# Substitutions in a nanobody directed at a pyridoxamine 5'-phosphate oxidase N-terminal domain-containing protein

Target sequence: MVMALPQSVKKILQDKTYGHVVTRNADGTPQVTMVWMDVEGDEVLFNTAEGRLKPKNLRRDPRVIVSVQDRNDPQSHMVLHGKASVTEAGADQHIDKLAKRFLGADKYPFRRPGEKRLIVRIKVDRIGGYGPKMQPWT

Starting nanobody sequence: DVQLQESGGGLVQAGGSLRLSCAASGSDLPDLLVGWWRQAPGKEREFVARIVLEANIKLADSVKGRFTISIDSAENTLALQMNRLKPEDTAVYYCFARVLREYWGQGTQVTVSS

The two are predicted to dock like this:
């Protein structure tokens, strides 16, 4: 059941925010990695590359959990539950956008020859955790 | 979860070079905070170099200009190129990775003789 994201959630995701992404391996065990977070409309985004475990896991099982903590307020954290899709279109422009935000660089400087960037788009269906003053995310 | 295996340590004369390697399994290194720490006899473990998400590189001041850190995504290995080695660089060098918990290799000995 896809939901619209509260503005308070979007504000955090539009900043220089890291997230921990949980995907499921083939044997059912969790994989946890770090990503640069992004948001577009009501979809949560991150960027990755072809050949890595995250896109392999998400294509097999699109269930994803993302955990984000506000470093300026350690009581504020969100846990985003949703389903992911993996696409190539626009991914090179997207990693450049993230490089500008996180590194101050106009282009992502660590591309490898032949590397194919990917966007993971997450349609969120549930938000856990607490926002400012221990309030639910609304 | 993440397993790390260092290699490439050994004995080298001052002014020489060594390249340390750390093979990883269980996760892709570009998706992590990864780096090198070292511990000399009788000293606390100290930071050498790190990469966060293949992008943010930091080196300790004592090794800037001499050491280079890099990831080979295809081989899923982390490297430390150490040039112009000094006796003060003698230590056990540890590969390190972090996501939610810390992962450490067993260490590789580097000895720099005068």
């Amino acid at each position: 059941m896809v939901m619209a994201l509260p503005q308070s959630v979007k504000k955090i995701l539009q900043d220089k925010t890291y997230g921990h992404v949980v995907t499921r391996n083939a044997d059912g065990t969790p994989q946890v990695t770090m990503v640069w977070m992004d948001v577009e409309g009501d979809e949560v985004l991150f960027n990755t590359a072809e050949g890595r475990l995250k896109p392999k896991n998400l294509r097999r099982d699109p269930r994803v959990i993302v955990s984000v903590q506000d470093r300026n307020d350690p009581q504020s954290h969100m846990v985003l539950h949703g389903k992911a899709s993996v696409t190539e279109a626009g991914a090179d422009q997207h990693i450049d956008k993230l490089a500008k935000r996180f590194l101050g660089a106009d282009k992502y400087p660590f591309r490898r020859p032949g590397e194919k960037r990917l966007i993971v788009r997450i349609k969120v269906d549930r938000i856990g955790g607490y926002g400012p003053k221990m309030q639910p995310w609304t | 979860d993440v397993q790390l295996q260092e290699s490439g340590g050994g004995l080298v004369q001052a002014g020489g070079s060594l390249r340390l390697s750390c093979a990883a399994s269980g996760s892709d290194l570009p998706d992590l905070l990864v780096g090198w720490w070292r511990q000399a006899p009788g000293k606390e473990r100290e930071f050498v170099a790190r990469i966060v998400l293949e992008a943010n590189i930091k080196l300790a001041d004592s090794v800037k200009g001499r050491f280079t850190i890099s990831i080979d995504s295809a081989e899923n290995t982390l490297a430390l190129q150490m040039n112009r080695l000094k006796p003060e660089d003698t230590a056990v060098y540890y590969c390190f990775a972090r996501v939610l918990r810390e992962y450490w290799g067993q260490g590789t000995q580097v000895t720099v003789s005068s």

The site on this pyridoxamine 5'-phosphate oxidase N-terminal domain-containing protein spans strands (Y18, H20, Q31 to W36), helices (L53, K54, L103) and loops (R52, Y108, F110, R112, E115). The starting nanobody meets it with all three complementarity-determining regions (CDRs) and framework residue S73. Numbering is sequential along each chain, without an antibody scheme.

Every structure and outcome here is computed, and no affinity is measured. Each design is made from, and compared with, the current lead, initially the starting nanobody.

## 1. D28→W and V99→L

For binding to the target, D28→W with V99→L is predicted to be very harmful. In the current lead, D28 of CDR1 lies against target R52 and hydrogen-bonds to the backbone of target L53, while V99 of CDR3 rests on target V32 and T33. Both replacements add bulk, and tryptophan also removes a negative charge. The variant has no reliable pose, and either substitution could be responsible.

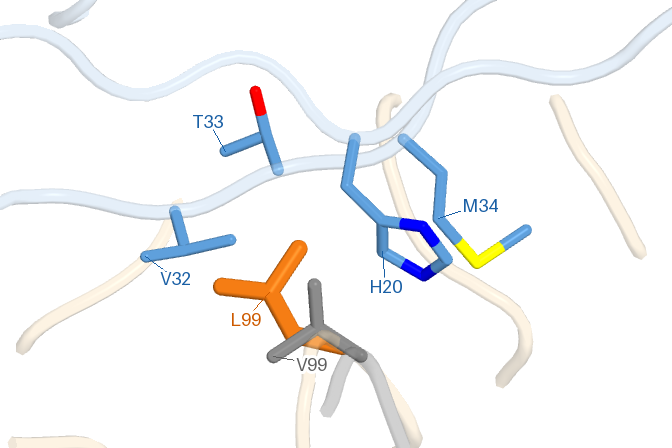
V99→L laid onto the earlier design's pose near target H20, V32, T33 and M34, with the old side chain gray, the new one orange and target residues blue. Dashes in these pictures mark polar contacts in a single prediction; the text goes by what most predictions agree on, which may be fewer bonds.

## 2. E54→M

With E54→M in CDR2, predicted binding improves. The glutamate forms a salt bridge with target R52 and both contacts and hydrogen-bonds to target Y108. Methionine gives these up to lie against target F110. A flexible, nonpolar chain beside an aromatic ring may be worth more here than polar contacts that require stripping water from a charge. This design becomes the current lead.

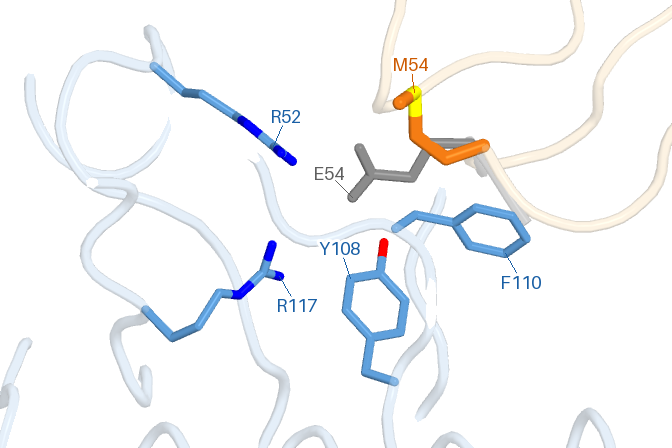
E54→M with target R52, Y108, F110 and R117.

## 3. V99→I

The substitution V99→I destabilizes the modelled complex. Valine contacts target V32 in the current lead, whereas isoleucine also reaches target H20, T33 and M34. Broader contact is thus no guarantee of a better fit, and the extra carbon may crowd CDR3 against the strands. Valine stays.

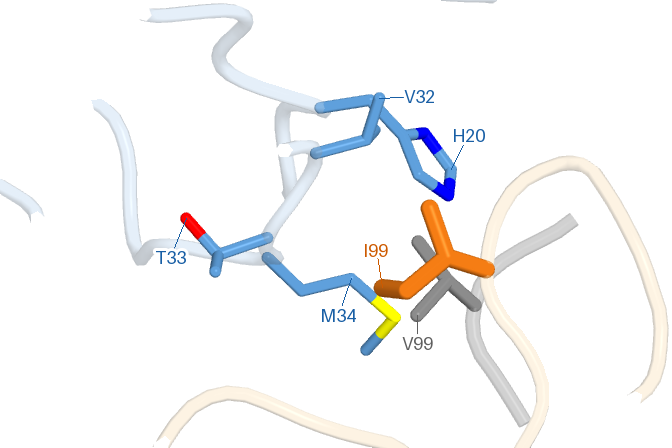
V99→I with target H20, V32, T33 and M34.

## 4. L53→H and V99→Q

The pair L53→H and V99→Q is expected to harm binding severely. Binder L53, in CDR2, sits against target Y18, M34 and V35, and binder V99 against target V32. Both substitutions put polar groups on largely nonpolar surfaces, where they may lack hydrogen-bond partners. No dependable pose emerges, and their effects cannot be separated.

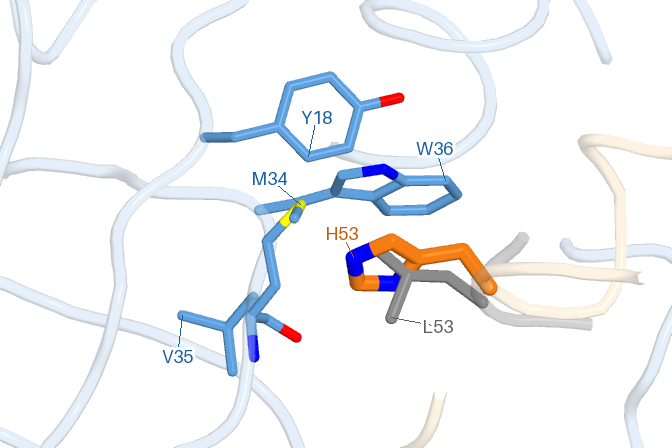
L53→H with target Y18, M34, V35 and W36.

## 5. G26→K and M54→Y

With G26→K and M54→Y, computed binding is far weaker than for the current lead. G26 of CDR1 only grazes target Q31 and L53, while binder M54 contacts target F110. Lysine adds length and charge where there is no side chain, and tyrosine replaces a pliable chain with a rigid ring. Either might disturb the fit, but the variant cannot be placed with confidence, so the cause remains open.

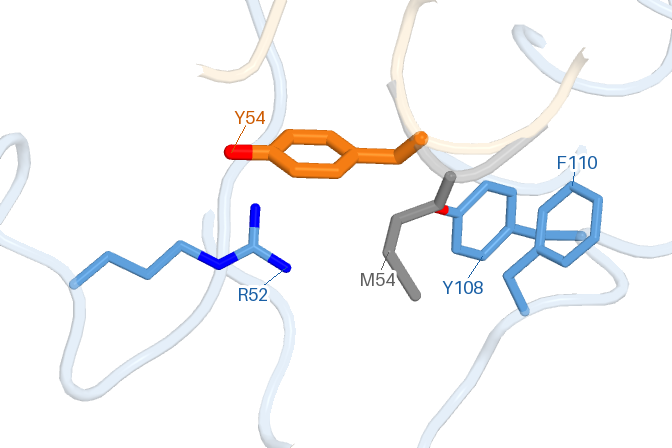
M54→Y laid onto the earlier design's pose near target R52, Y108 and F110.

## 6. L53→Y

On its own, L53→Y strongly destabilizes the predicted complex and leaves its arrangement uncertain. The patch formed by target Y18, M34 and V35 accommodates leucine, but perhaps not a longer, flat ring ending in a hydroxyl. The histidine of design 4 is consistent with this preference for an aliphatic side chain, although only tyrosine is tested alone.

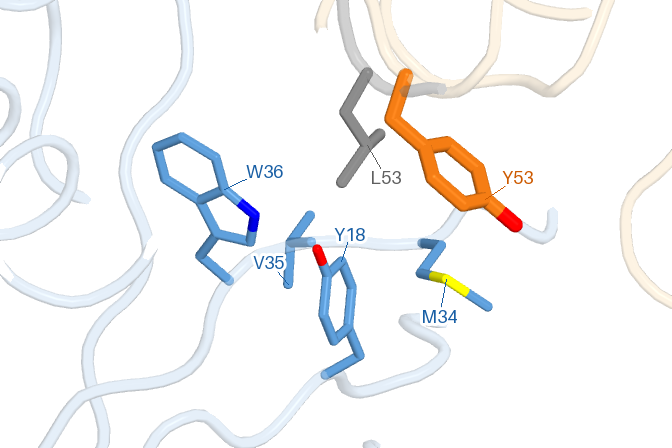
L53→Y with target Y18, M34, V35 and W36.

## 7. A55→G

For predicted binding, A55→G is highly detrimental. The methyl group of this CDR2 alanine touches target L103 and F110. Glycine removes that nonpolar contact and frees the backbone, and both changes could explain why the model no longer settles on a pose. Alanine is retained.

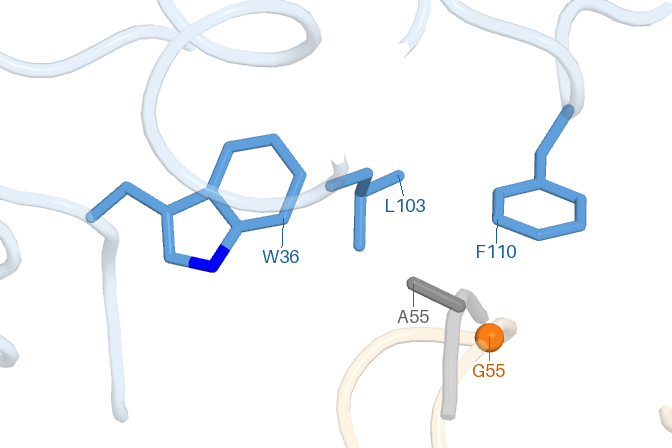
A55→G with target W36, L103 and F110.

## 8. V99→A

With V99→A, predicted binding improves greatly. Alanine keeps the contact with target V32, and a backbone hydrogen bond to target H20 appears. Taken with the isoleucine of design 3, this suggests that a smaller side chain lets CDR3 sit more comfortably against the strands. The design is carried forward as the current lead.

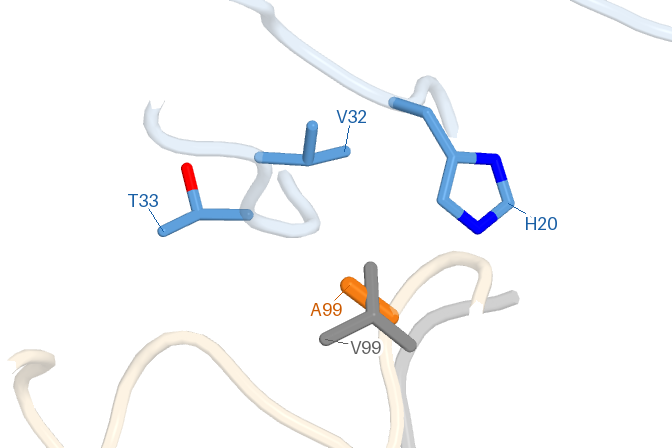
V99→A with target H20, V32 and T33.

## 9. D31→N

The substitution D31→N greatly destabilizes the computed complex. D31 of CDR1 forms salt bridges with target R52 and K54, lies against target T33 and shares a backbone-to-backbone hydrogen bond with target M34. Asparagine is similar in size and could in principle keep the backbone bond, yet it yields no trustworthy pose. The negative charge is therefore the likeliest requirement.

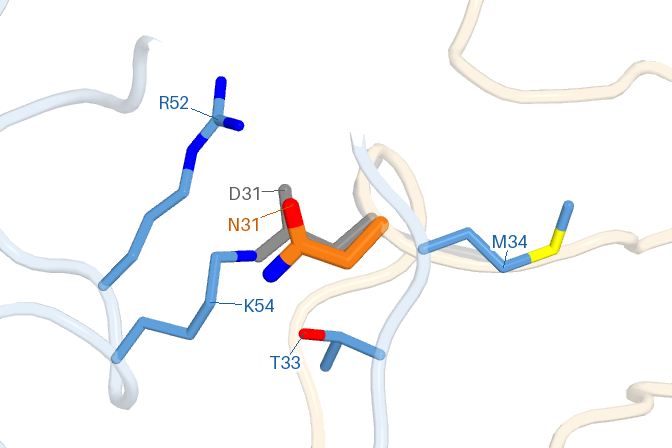
D31→N laid onto the earlier design's pose near target T33, M34, R52 and K54.

## 10. D31→F and L33→K

Combining D31→F with L33→K is predicted to be very damaging to binding. Phenylalanine cannot form the aspartate's salt bridges. Binder L33, also in CDR1, only brushes target M34, and lysine there brings positive charge toward an already basic region. The pose is unresolved. Losing the aspartate could suffice, as design 9 suggests, so the lysine's own effect is unknown.

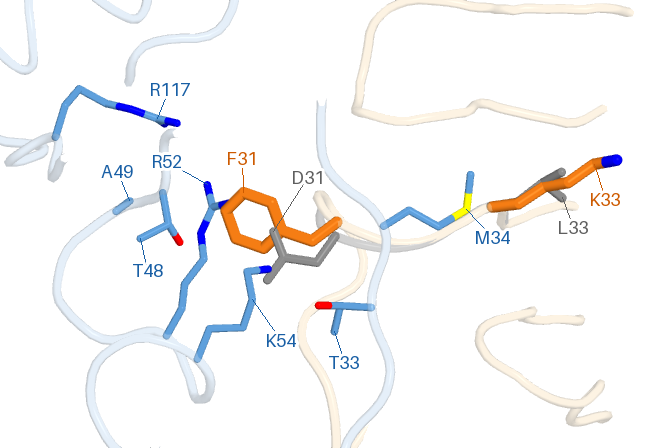
D31→F and L33→K laid onto the earlier design's pose near target T33, M34, T48, A49, R52, K54 and R117.

## 11. G26→A and D31→G

With G26→A and D31→G, modelled binding falls far below that of the current lead. Alanine adds a methyl group at the fringe, near target Q31 and L53, while glycine removes the carboxylate that pairs with target R52 and K54. No reliable placement results. This again fits a need for charge at binder position 31, without isolating position 26.

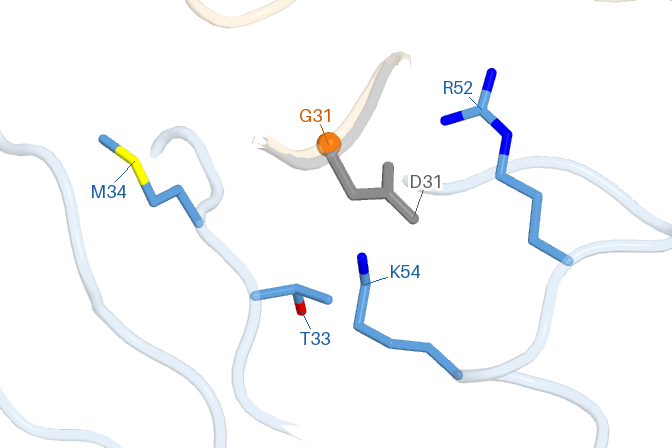
D31→G laid onto the earlier design's pose near target T33, M34, R52 and K54.

## 12. S27→T and R101→T

Together, S27→T and R101→T stabilize the predicted complex. S27 of CDR1 hydrogen-bonds to target Q31, whereas threonine only skims target Q31 and L53. Position 101, in CDR3, has no persistent target contact before or after. The contacts do not explain the gain; loop shape or reduced positive charge might contribute. Neither substitution can take the credit alone, and both pass into the current lead.

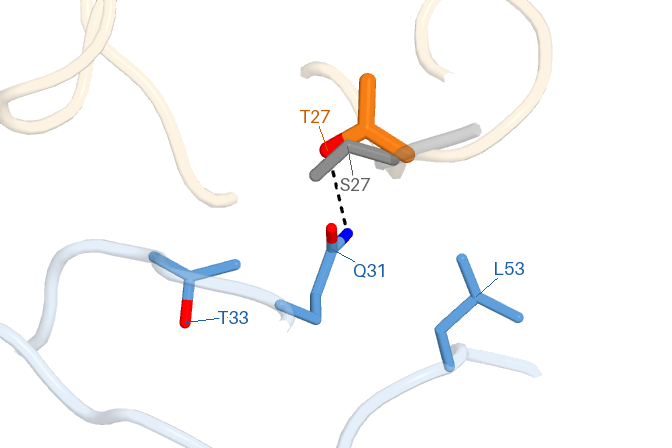
S27→T with target Q31, T33 and L53.

## 13. A99→V

The reversion A99→V is expected to harm binding considerably. Alanine and valine both contact target V32 and T33, so a change of partners is not the explanation. Nor does the current lead show the hydrogen bond to target H20 seen at this position in design 8. Small size is the more consistent reason to favor alanine, which is kept.

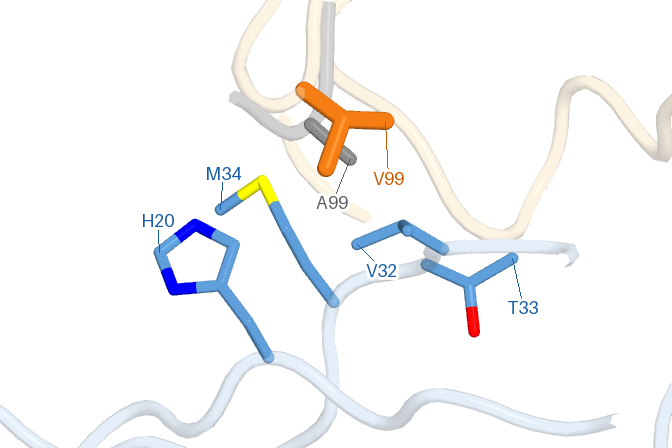
A99→V with target H20, V32, T33 and M34.

## 14. T27→V and V52→Y

With T27→V and V52→Y, predicted binding weakens sharply. Valine at binder position 27 lacks threonine's hydroxyl and loses the light touch on target Q31, keeping only that on target L53. In CDR2, tyrosine lies firmly against target Y18 and M34, which binder V52 scarcely reaches. The ring may crowd the patch used by neighboring binder L53, but neither substitution is tested separately.

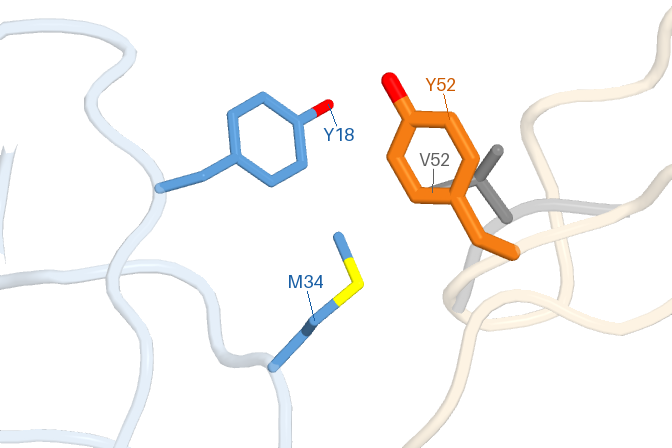
V52→Y with target Y18 and M34.

## 15. D28→F

The substitution D28→F severely destabilizes the modelled complex, leaving no credible pose. Phenylalanine can neither hydrogen-bond through its side chain to the backbone of target L53 nor offset the charge of target R52. This suggests a need for a compact polar residue, and the tryptophan of design 1 may suffer for the same reason. Aspartate stays.

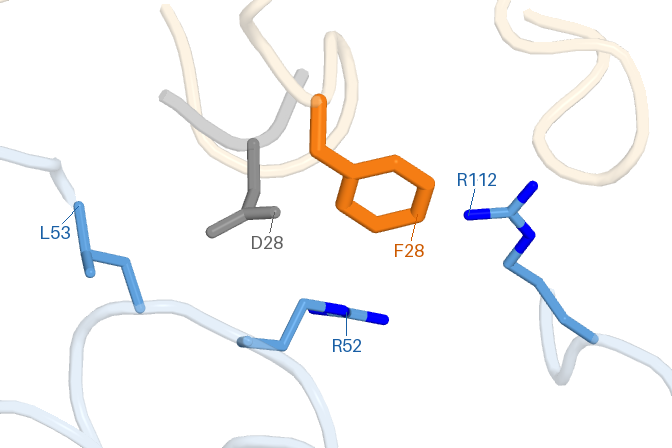
D28→F with target R52, L53 and R112.

## What the target asks of a binder

The best design overall is design 12, which carries S27→T, E54→M, V99→A and R101→T. Its interface is modelled with confidence, and its predicted binding is far better than that of the starting nanobody.

Final sequence: DVQLQESGGGLVQAGGSLRLSCAASGTDLPDLLVGWWRQAPGKEREFVARIVLMANIKLADSVKGRFTISIDSAENTLALQMNRLKPEDTAVYYCFARALTEYWGQGTQVTVSS

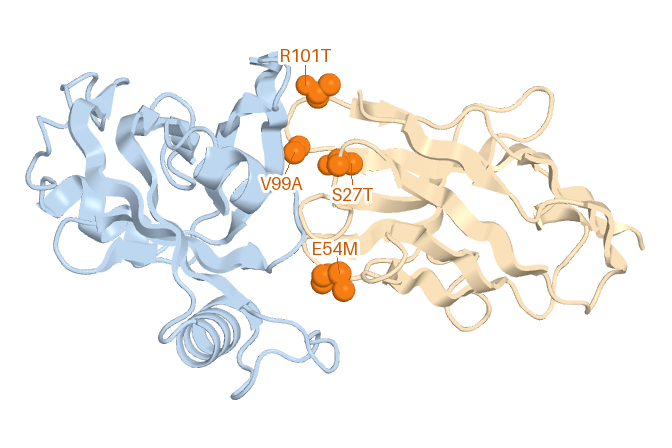
The whole final complex, with the target pale blue, the binder pale orange and side chains that differ from the start as orange spheres.

In CDR1, the predictions favor aspartate at position 31, paired with target R52 and K54, and at position 28, beside target R52 and the L53 backbone. In CDR2 they favor nonpolar side chains of modest size: leucine at 53 against target Y18 and M34 to W36, methionine at 54 against target F110, and alanine at 55 against target L103 and F110. In CDR3 they favor alanine at 99, over target V32 and T33. Threonines at 27 and 101 are supported only as a pair.

Other contacts in the final model remain untested. Binder P30 meets target R52, binder L32 meets target T33, and binder L100 meets target H20 and V32. Binder N56 hydrogen-bonds to target Y18, while binder S73 and A74 engage target R112.

The predictions argue against neutralizing binder position 31, placing aromatic rings at 28 or 53, removing the methyl group at 55, or enlarging 99. Overall, they favor acidic residues in CDR1 facing the target's basic patch, and nonpolar side chains sized to fit its strands and aromatic residues.